Scientist: The target is a GGDEF domain-containing protein from Campylobacterales, possibly just one domain of it: MATEFFPLESLHALIAHHIALIDRFDPYASQEFSLLFLKLDNFDNMELKKSIQIIFRDSDIIFNYGDNYIILLPKTDWNGAFELLSGLQEFLDQKLQDSIVTYPDDGESADELLANFKKVVKKSYGIDLKI

The starting binder is a nanobody, numbered sequentially along its chain: QVKLQESGGGLVQPGGSLRLSCASSVPVSNALAAGWYRQAPGKQRELVAGIIRDELIRYADSVKGRFTISRDDAKNTVFLQMNSLTTEDTAVYYCNALQYSHGGSQSYWGQGTQVTVSS

Predicted structure:
């Protein structure tokens, strides 16, 4: 389970670092990762934080965005992220939007990926992410 | 491929009890989540009870205090003990397992078992 939450200020750097690791150690470039935006309503913040830590892997990177979360999912393609989000929607009794982007299809750099992530979250939730 | 097989459904009188079983072809301890859903005629499928990572248990409000979910790793089985049944519990009950591994997540469903509560 995930044990640490990272400050939002580290988001760009951690994405860029993850891309650099893939580029350096996987020269055939088949590895993908996804970013998702997680907005959960009707939960106490401490209960929500514990649930998030239990659900996500130690290798997943969780960023606080106010009362919401941005999550980097290593080795997870768009379909894998969608299936996870769909399962969480039912288990948590939440209506979760498909706010997912996937490296490299949705961007080959941190800047490109985050630009598309902003667009997806704006379309899904009407939220203007400041990232 | 993961296969899930439910059993234990049937006809029962109001106030009675049933125990549903979900046998898995892979270790249930490897799943992120396992649980029970139900669907009554003309209604949407809803979560009844779920276990995440052997730690987090959630029940639908309508079954709290009456139903108990449990997991037996040695038998590779998830159980739903249903007590104090009412006619409103009549539905097809489905077992579900959610895998979340290094390749992403994937959800698996059983074929369902009918539970009918009537006089």
């Amino acid at each position: 389970m995930a044990t640490e939450f990272f400050p939002l200020e580290s988001l760009h750097a951690l994405i860029a670092h993850h891309i650099a690791l893939i580029d350096r150690f996987d020269p055939y470039a088949s590895q993908e990762f996804s970013l998702l935006f997680l907005k959960l309503d009707n939960f106490d913040n401490m209960e929500l934080k514990k649930s998030i830590q239990i659900i996500f892997r130690d290798s997943d990177i969780i960023f606080n965005y106010g009362d919401n979360y941005i999550i980097l999912l290593p080795k997870t393609d768009w379909n894998g992220a969608f299936e996870l989000l769909s399962g969480l929607q039912e288990f948590l009794d939440q209506k979760l939007q498909d706010s997912i982007v996937t490296y490299p299809d949705d961007g080959e750099s941190a800047d490109e990926l985050l630009a598309n992530f902003k667009k997806v979250v704006k379309k899904s939730y009407g939220i203007d992410l400041k990232i | 491929q993961v296969k899930l097989q439910e059993s234990g459904g049937g006809l029962v009188q109001p106030g009675g009890s049933l125990r549903l079983s979900c046998a898995s072809s892979v270790p249930v301890s490897n799943a992120l989540a396992a649980g029970w859903y139900r669907q009554a005629p003309g209604k949407q499928r809803e979560l009844v009870a779920g276990i995440i990572r052997d730690e987090l248990i959630r029940y639908a409000d309508s079954v709290k205090g009456r139903f108990t979910i449990s997991r037996d790793d040695a038998k590779n089985t998830v159980f739903l003990q249903m007590n104090s049944l009412t006619t409103e519990d009549t539905a097809v009950y489905y077992c579900n397992a959610l895998q979340y591994s290094h390749g992403g997540s994937q959800s698996y469903w059983g074929q369902g078992t009918q539970v009918t509560v009537s006089s």

Where does it sit?

Colleague: Mainly against the target's helices, around I54, I55, L84 and F91. The binder's CDR2 covers target I54 and F91, while CDR3 reaches target R57, D60 and L84. All structures and outcomes here are computed, with no experimental check.

Scientist: Does I52→L + G104→T improve affinity?

Colleague: No, predicted affinity drops. Binder I52 in CDR2 rests against target F91, and G104 in CDR3 grazes target K75 and T76. The variant cannot be placed reliably, so the cause is unclear.

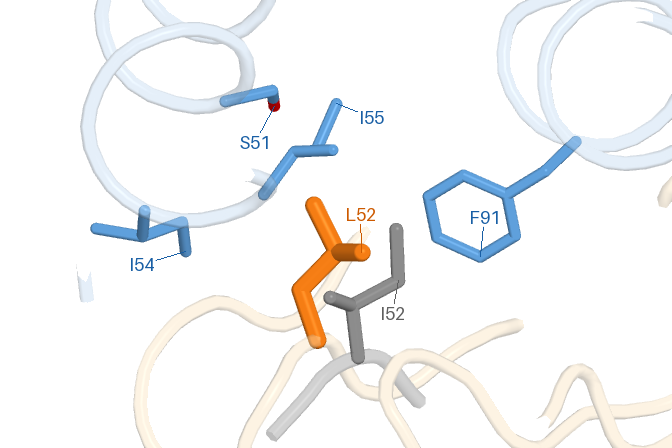
Binder I52→L near target I55 and F91, with the old side chain gray, the new one orange and target residues blue. Only one of the repeated predictions is pictured each time, with dashes for its possible hydrogen bonds; the text counts only contacts that most of the models share.

Scientist: Will the target be bound less tightly after I52→L + R58→S + Y100→R?

Colleague: Yes, far less tightly in the prediction. Binder R58 hydrogen-bonds to target F91's backbone, and Y100 to target R57 and D60. No dependable structure emerges to show what replaces those bonds.

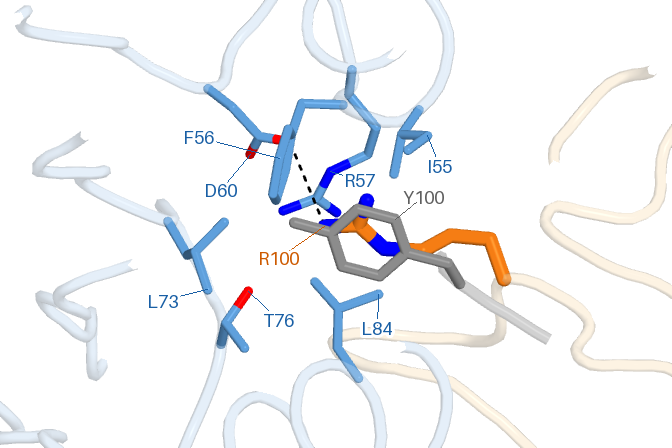
Binder Y100→R with target F56, R57, D60 and L84.

Scientist: Which way does A33→I + G103→D shift affinity?

Colleague: Upward in the model, making this the running best. In CDR1, binder A33 has no lasting contact, whereas isoleucine reaches target G87, L88 and F91. Binder 103 goes from brushing target K75 to forming a salt bridge with it. Either added hydrophobic burial or charge pairing could help.

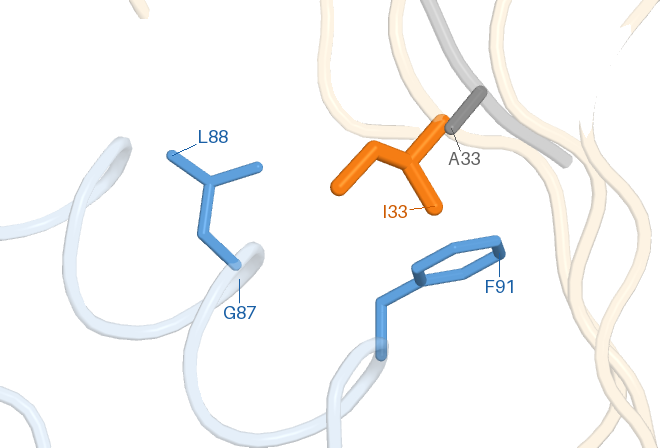
Binder A33→I with target G87, L88 and F91.

Scientist: Does I52→M + R58→S + L98→H improve on that?

Colleague: No, computed affinity is about steady, so the running best stays. Binder M52 keeps target F91 but trades I55 for L48, and S58 bonds to the backbone of target F91 instead of L92. Binder H98 leaves target E83 and L84 for G87, and the K75 salt bridge disappears. Gains and losses may cancel.

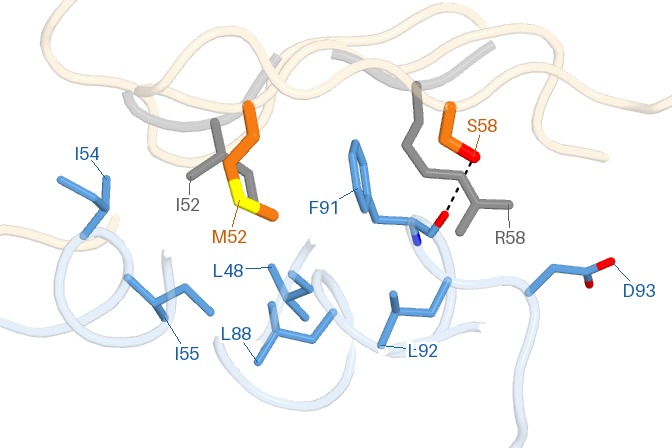
Binder I52→M + R58→S with target L48, I55, F91 and L92.

Scientist: Is binding weaker after I52→F + S101→W + S107→T?

Colleague: Yes, it is predicted to be much weaker. Binder I52 lies against target I55 and F91, while S101 and S107 make backbone hydrogen bonds to target R57 and E83. The larger replacements might crowd the interface, but the model finds no trustworthy arrangement.

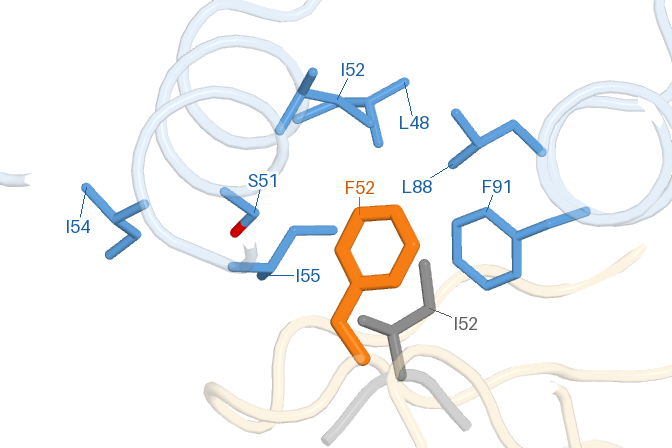
Binder I52→F with target L48, I55 and F91.

Scientist: Predict the direction for R53→L + L98→A + S107→N.

Colleague: Downward; affinity likely drops sharply. Binder R53 hydrogen-bonds to the backbone of target I54 and I55, which a leucine side chain cannot do. Alanine also shortens binder L98, which touches target E83 and L84. With the variant's position uncertain, neither these nor N107 can be singled out.

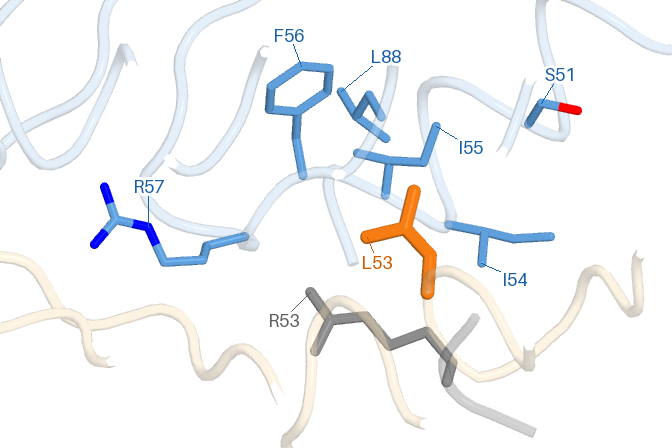
Binder R53→L, overlaid on the earlier design's pose, near target I54 and I55.

Scientist: Does G50→N + R53→L + Y100→M raise affinity?

Colleague: No, predicted affinity falls steeply, again without a credible placement. Binder G50, skimming target F91, gains a side chain, while R53 and Y100 lose their polar groups. Losing hydrogen bonds to the target's I54–D60 stretch may contribute.

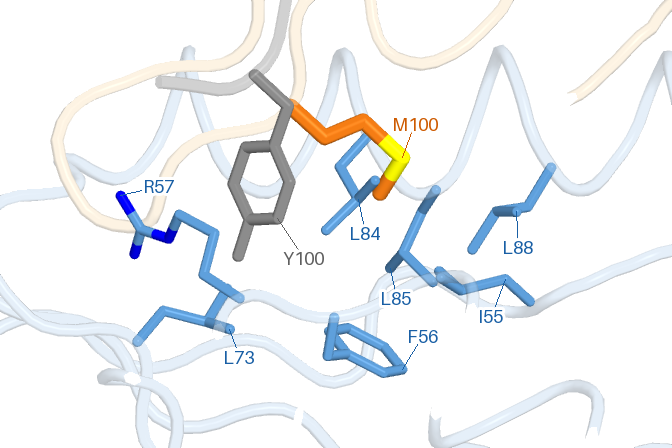
Binder Y100→M, overlaid on the earlier design's pose, near target F56, R57 and L84.

Scientist: Will G104→A + S107→G loosen binding?

Colleague: Yes, modelled binding is looser. Binder 104 loses its faint contact with target R57, K75 and T76, though G107 keeps the backbone bond to target E83. Binder R45 gains a salt bridge with target E90, but I33 and L56 lose touch with target G87 and F91, respectively. Altered CDR3 flexibility may shift the fit.

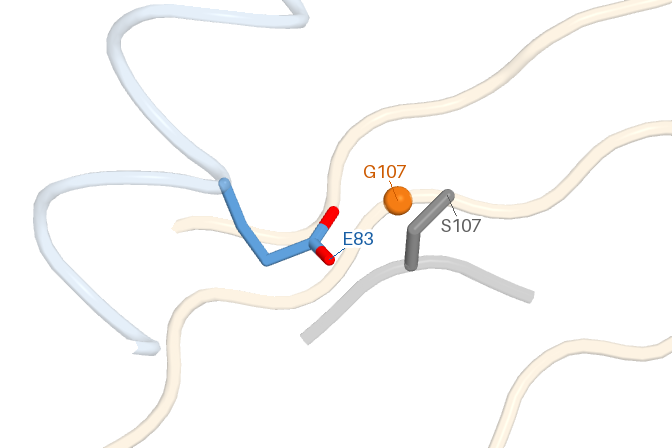
Binder S107→G beside target E83.

Scientist: Where does I57→T + S101→D + S105→Q move affinity?

Colleague: Upward; it likely rises, and this becomes the running best. Binder 57 still only grazes target F91, and D101 retains the backbone bond to target R57. The longer Q105 reaches target T76, though it lacks serine's bond to target G80's backbone. The K75 salt bridge and binder Y37's packing against target E90 also go, so the contacts don't readily explain the gain.

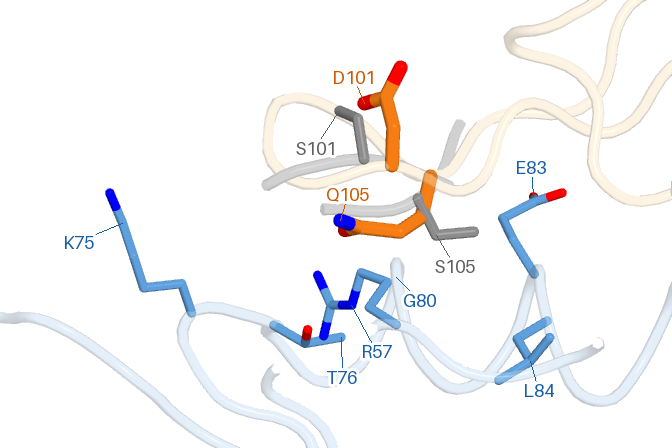
Binder S105→Q + S101→D with target R57, T76 and G80.

Scientist: On this background, does I52→L + R58→S + Y100→R improve affinity?

Colleague: Yes, predicted affinity improves, giving a new running best. Binder L52 keeps target I55 and F91, and S58 bonds to F91's backbone. Binder R100 gives up tyrosine's contacts with target F56 and R57, but stays against L84, bonds to T76 and forms a salt bridge with D60, plausibly a good charge match. Binder Y37 gains a bond to target E90, while R53 leaves target I54. The same substitutions fare badly on the starting design, so context matters.

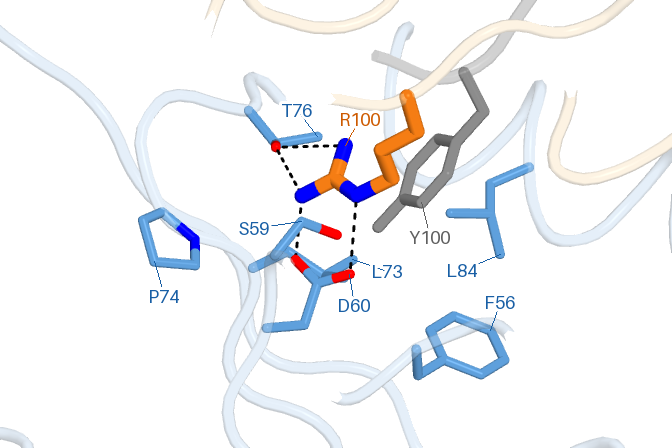
Binder Y100→R with target D60, T76 and L84.

Scientist: Is the target held less tightly after L56→Y + H102→G?

Colleague: Yes, far less tightly by prediction. Binder Y56 keeps leucine's contacts with target E47, L48 and F91, adding S51 and a hydrogen bond to N45. Binder 102 has no lasting contact either way, and Q105 loses a bond that the running best makes to target G80's backbone. Extra contacts need not mean a better fit.

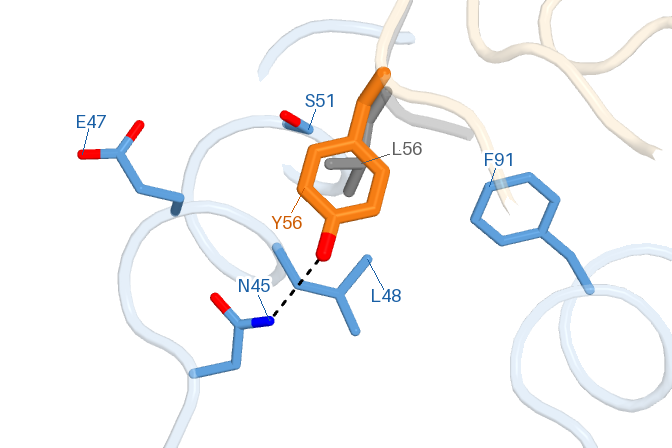
Binder L56→Y with target N45, E47, L48, S51 and F91.

Scientist: Which direction for L52→N + D54→E + T57→V?

Colleague: Steeply downward in the model, with no reliable complex. Binder 57 is marginal, but N52 puts a polar amide where leucine meets target I55 and F91. Lengthening binder D54 may also disturb its hydrogen bond to target S51.

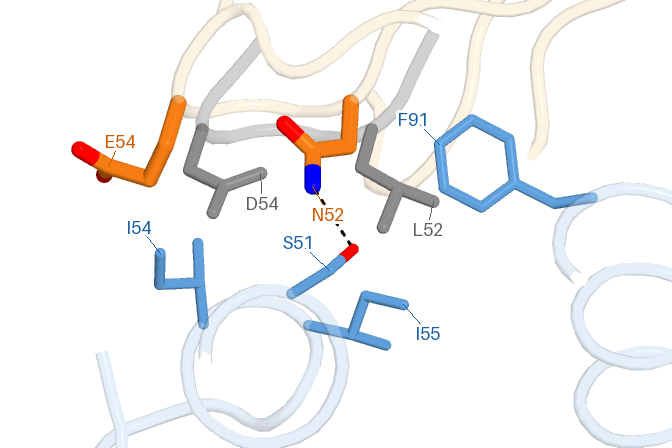
Binder D54→E + L52→N with target S51, I54, I55 and F91.

Scientist: Does L52→N + D54→N + R100→V strengthen binding?

Colleague: No, computed affinity drops greatly, and the binder's placement is unresolved. Binder 52 again turns polar, and D54 loses its charge beside target S51. Valine cannot reproduce binder R100's bonds to target D60 and T76. Any of these could be responsible.

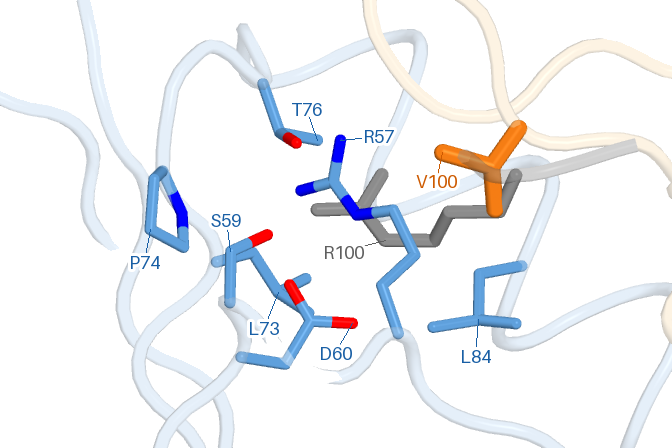
Binder R100→V with target D60, T76 and L84.

Scientist: Will I33→T + L52→F + T57→N weaken binding?

Colleague: Yes, it is expected to be far weaker, with no convincing structure. Threonine offers less hydrophobic surface than binder I33 to target G87 and L88, and F52 may be too bulky between target I55 and F91. The role of binder N57 is unknown.

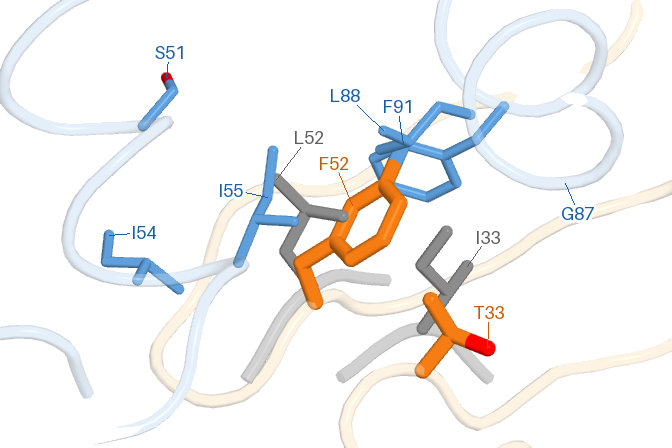
Binder L52→F + I33→T with target I55, G87, L88 and F91.

Scientist: And which way does R53→P + L56→Y shift affinity?

Colleague: Downward; it likely drops a long way. Binder P53 keeps target I55 and adds I54, Y56 again reaches target N45 and S51, and R100 loses its bond to target T76. Both variants with Y56 fare poorly, casting suspicion on it, though it never appears alone.

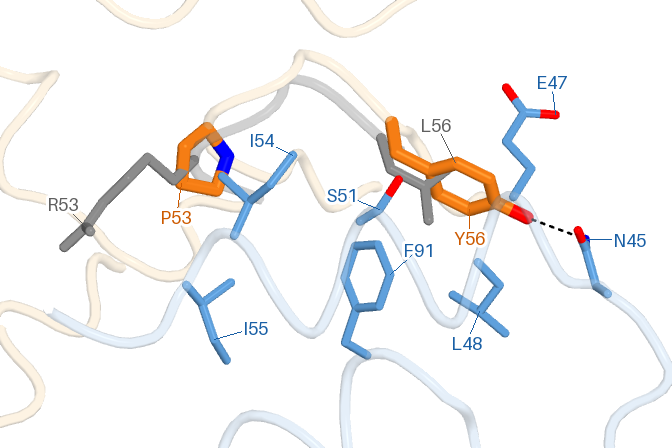
Binder L56→Y + R53→P with target N45, S51, I54 and I55.

Scientist: Which design is best overall?

Colleague: The one from step ten, carrying A33→I + I52→L + I57→T + R58→S + Y100→R + S101→D + G103→D + S105→Q. It is predicted to bind far better than the start, with a confidently modelled interface: QVKLQESGGGLVQPGGSLRLSCASSVPVSNALIAGWYRQAPGKQRELVAGILRDELTSYADSVKGRFTISRDDAKNTVFLQMNSLTTEDTAVYYCNALQRDHDGQQSYWGQGTQVTVSS

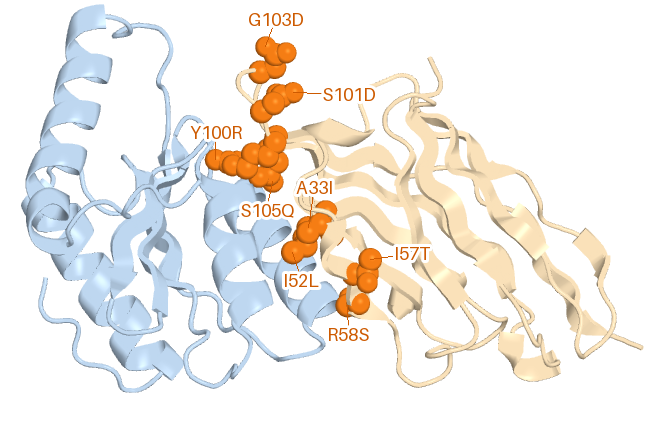
The final complex, with the target pale blue, the binder pale orange and side chains that differ from the start as orange spheres.

Scientist: So what does this target want from a binder?

Colleague: The predictions favor medium-sized aliphatic side chains against its helices: binder I33 at target G87 and L88, L52 at I55 and F91, L56 at L48 and F91, and L98 at L84. Around them they favor polar partners: binder D54 for target S51, Y37 for E90, S58 for F91's backbone, Q105 and S107 for E83, and, in the right background, R100 for D60 and T76.

They disfavor variants with phenylalanine or asparagine at binder 52, tyrosine at 56, leucine or proline at 53, methionine or valine at 100, or a replacement for G104. These substitutions all come in groups, so the preferences are inferences about combinations.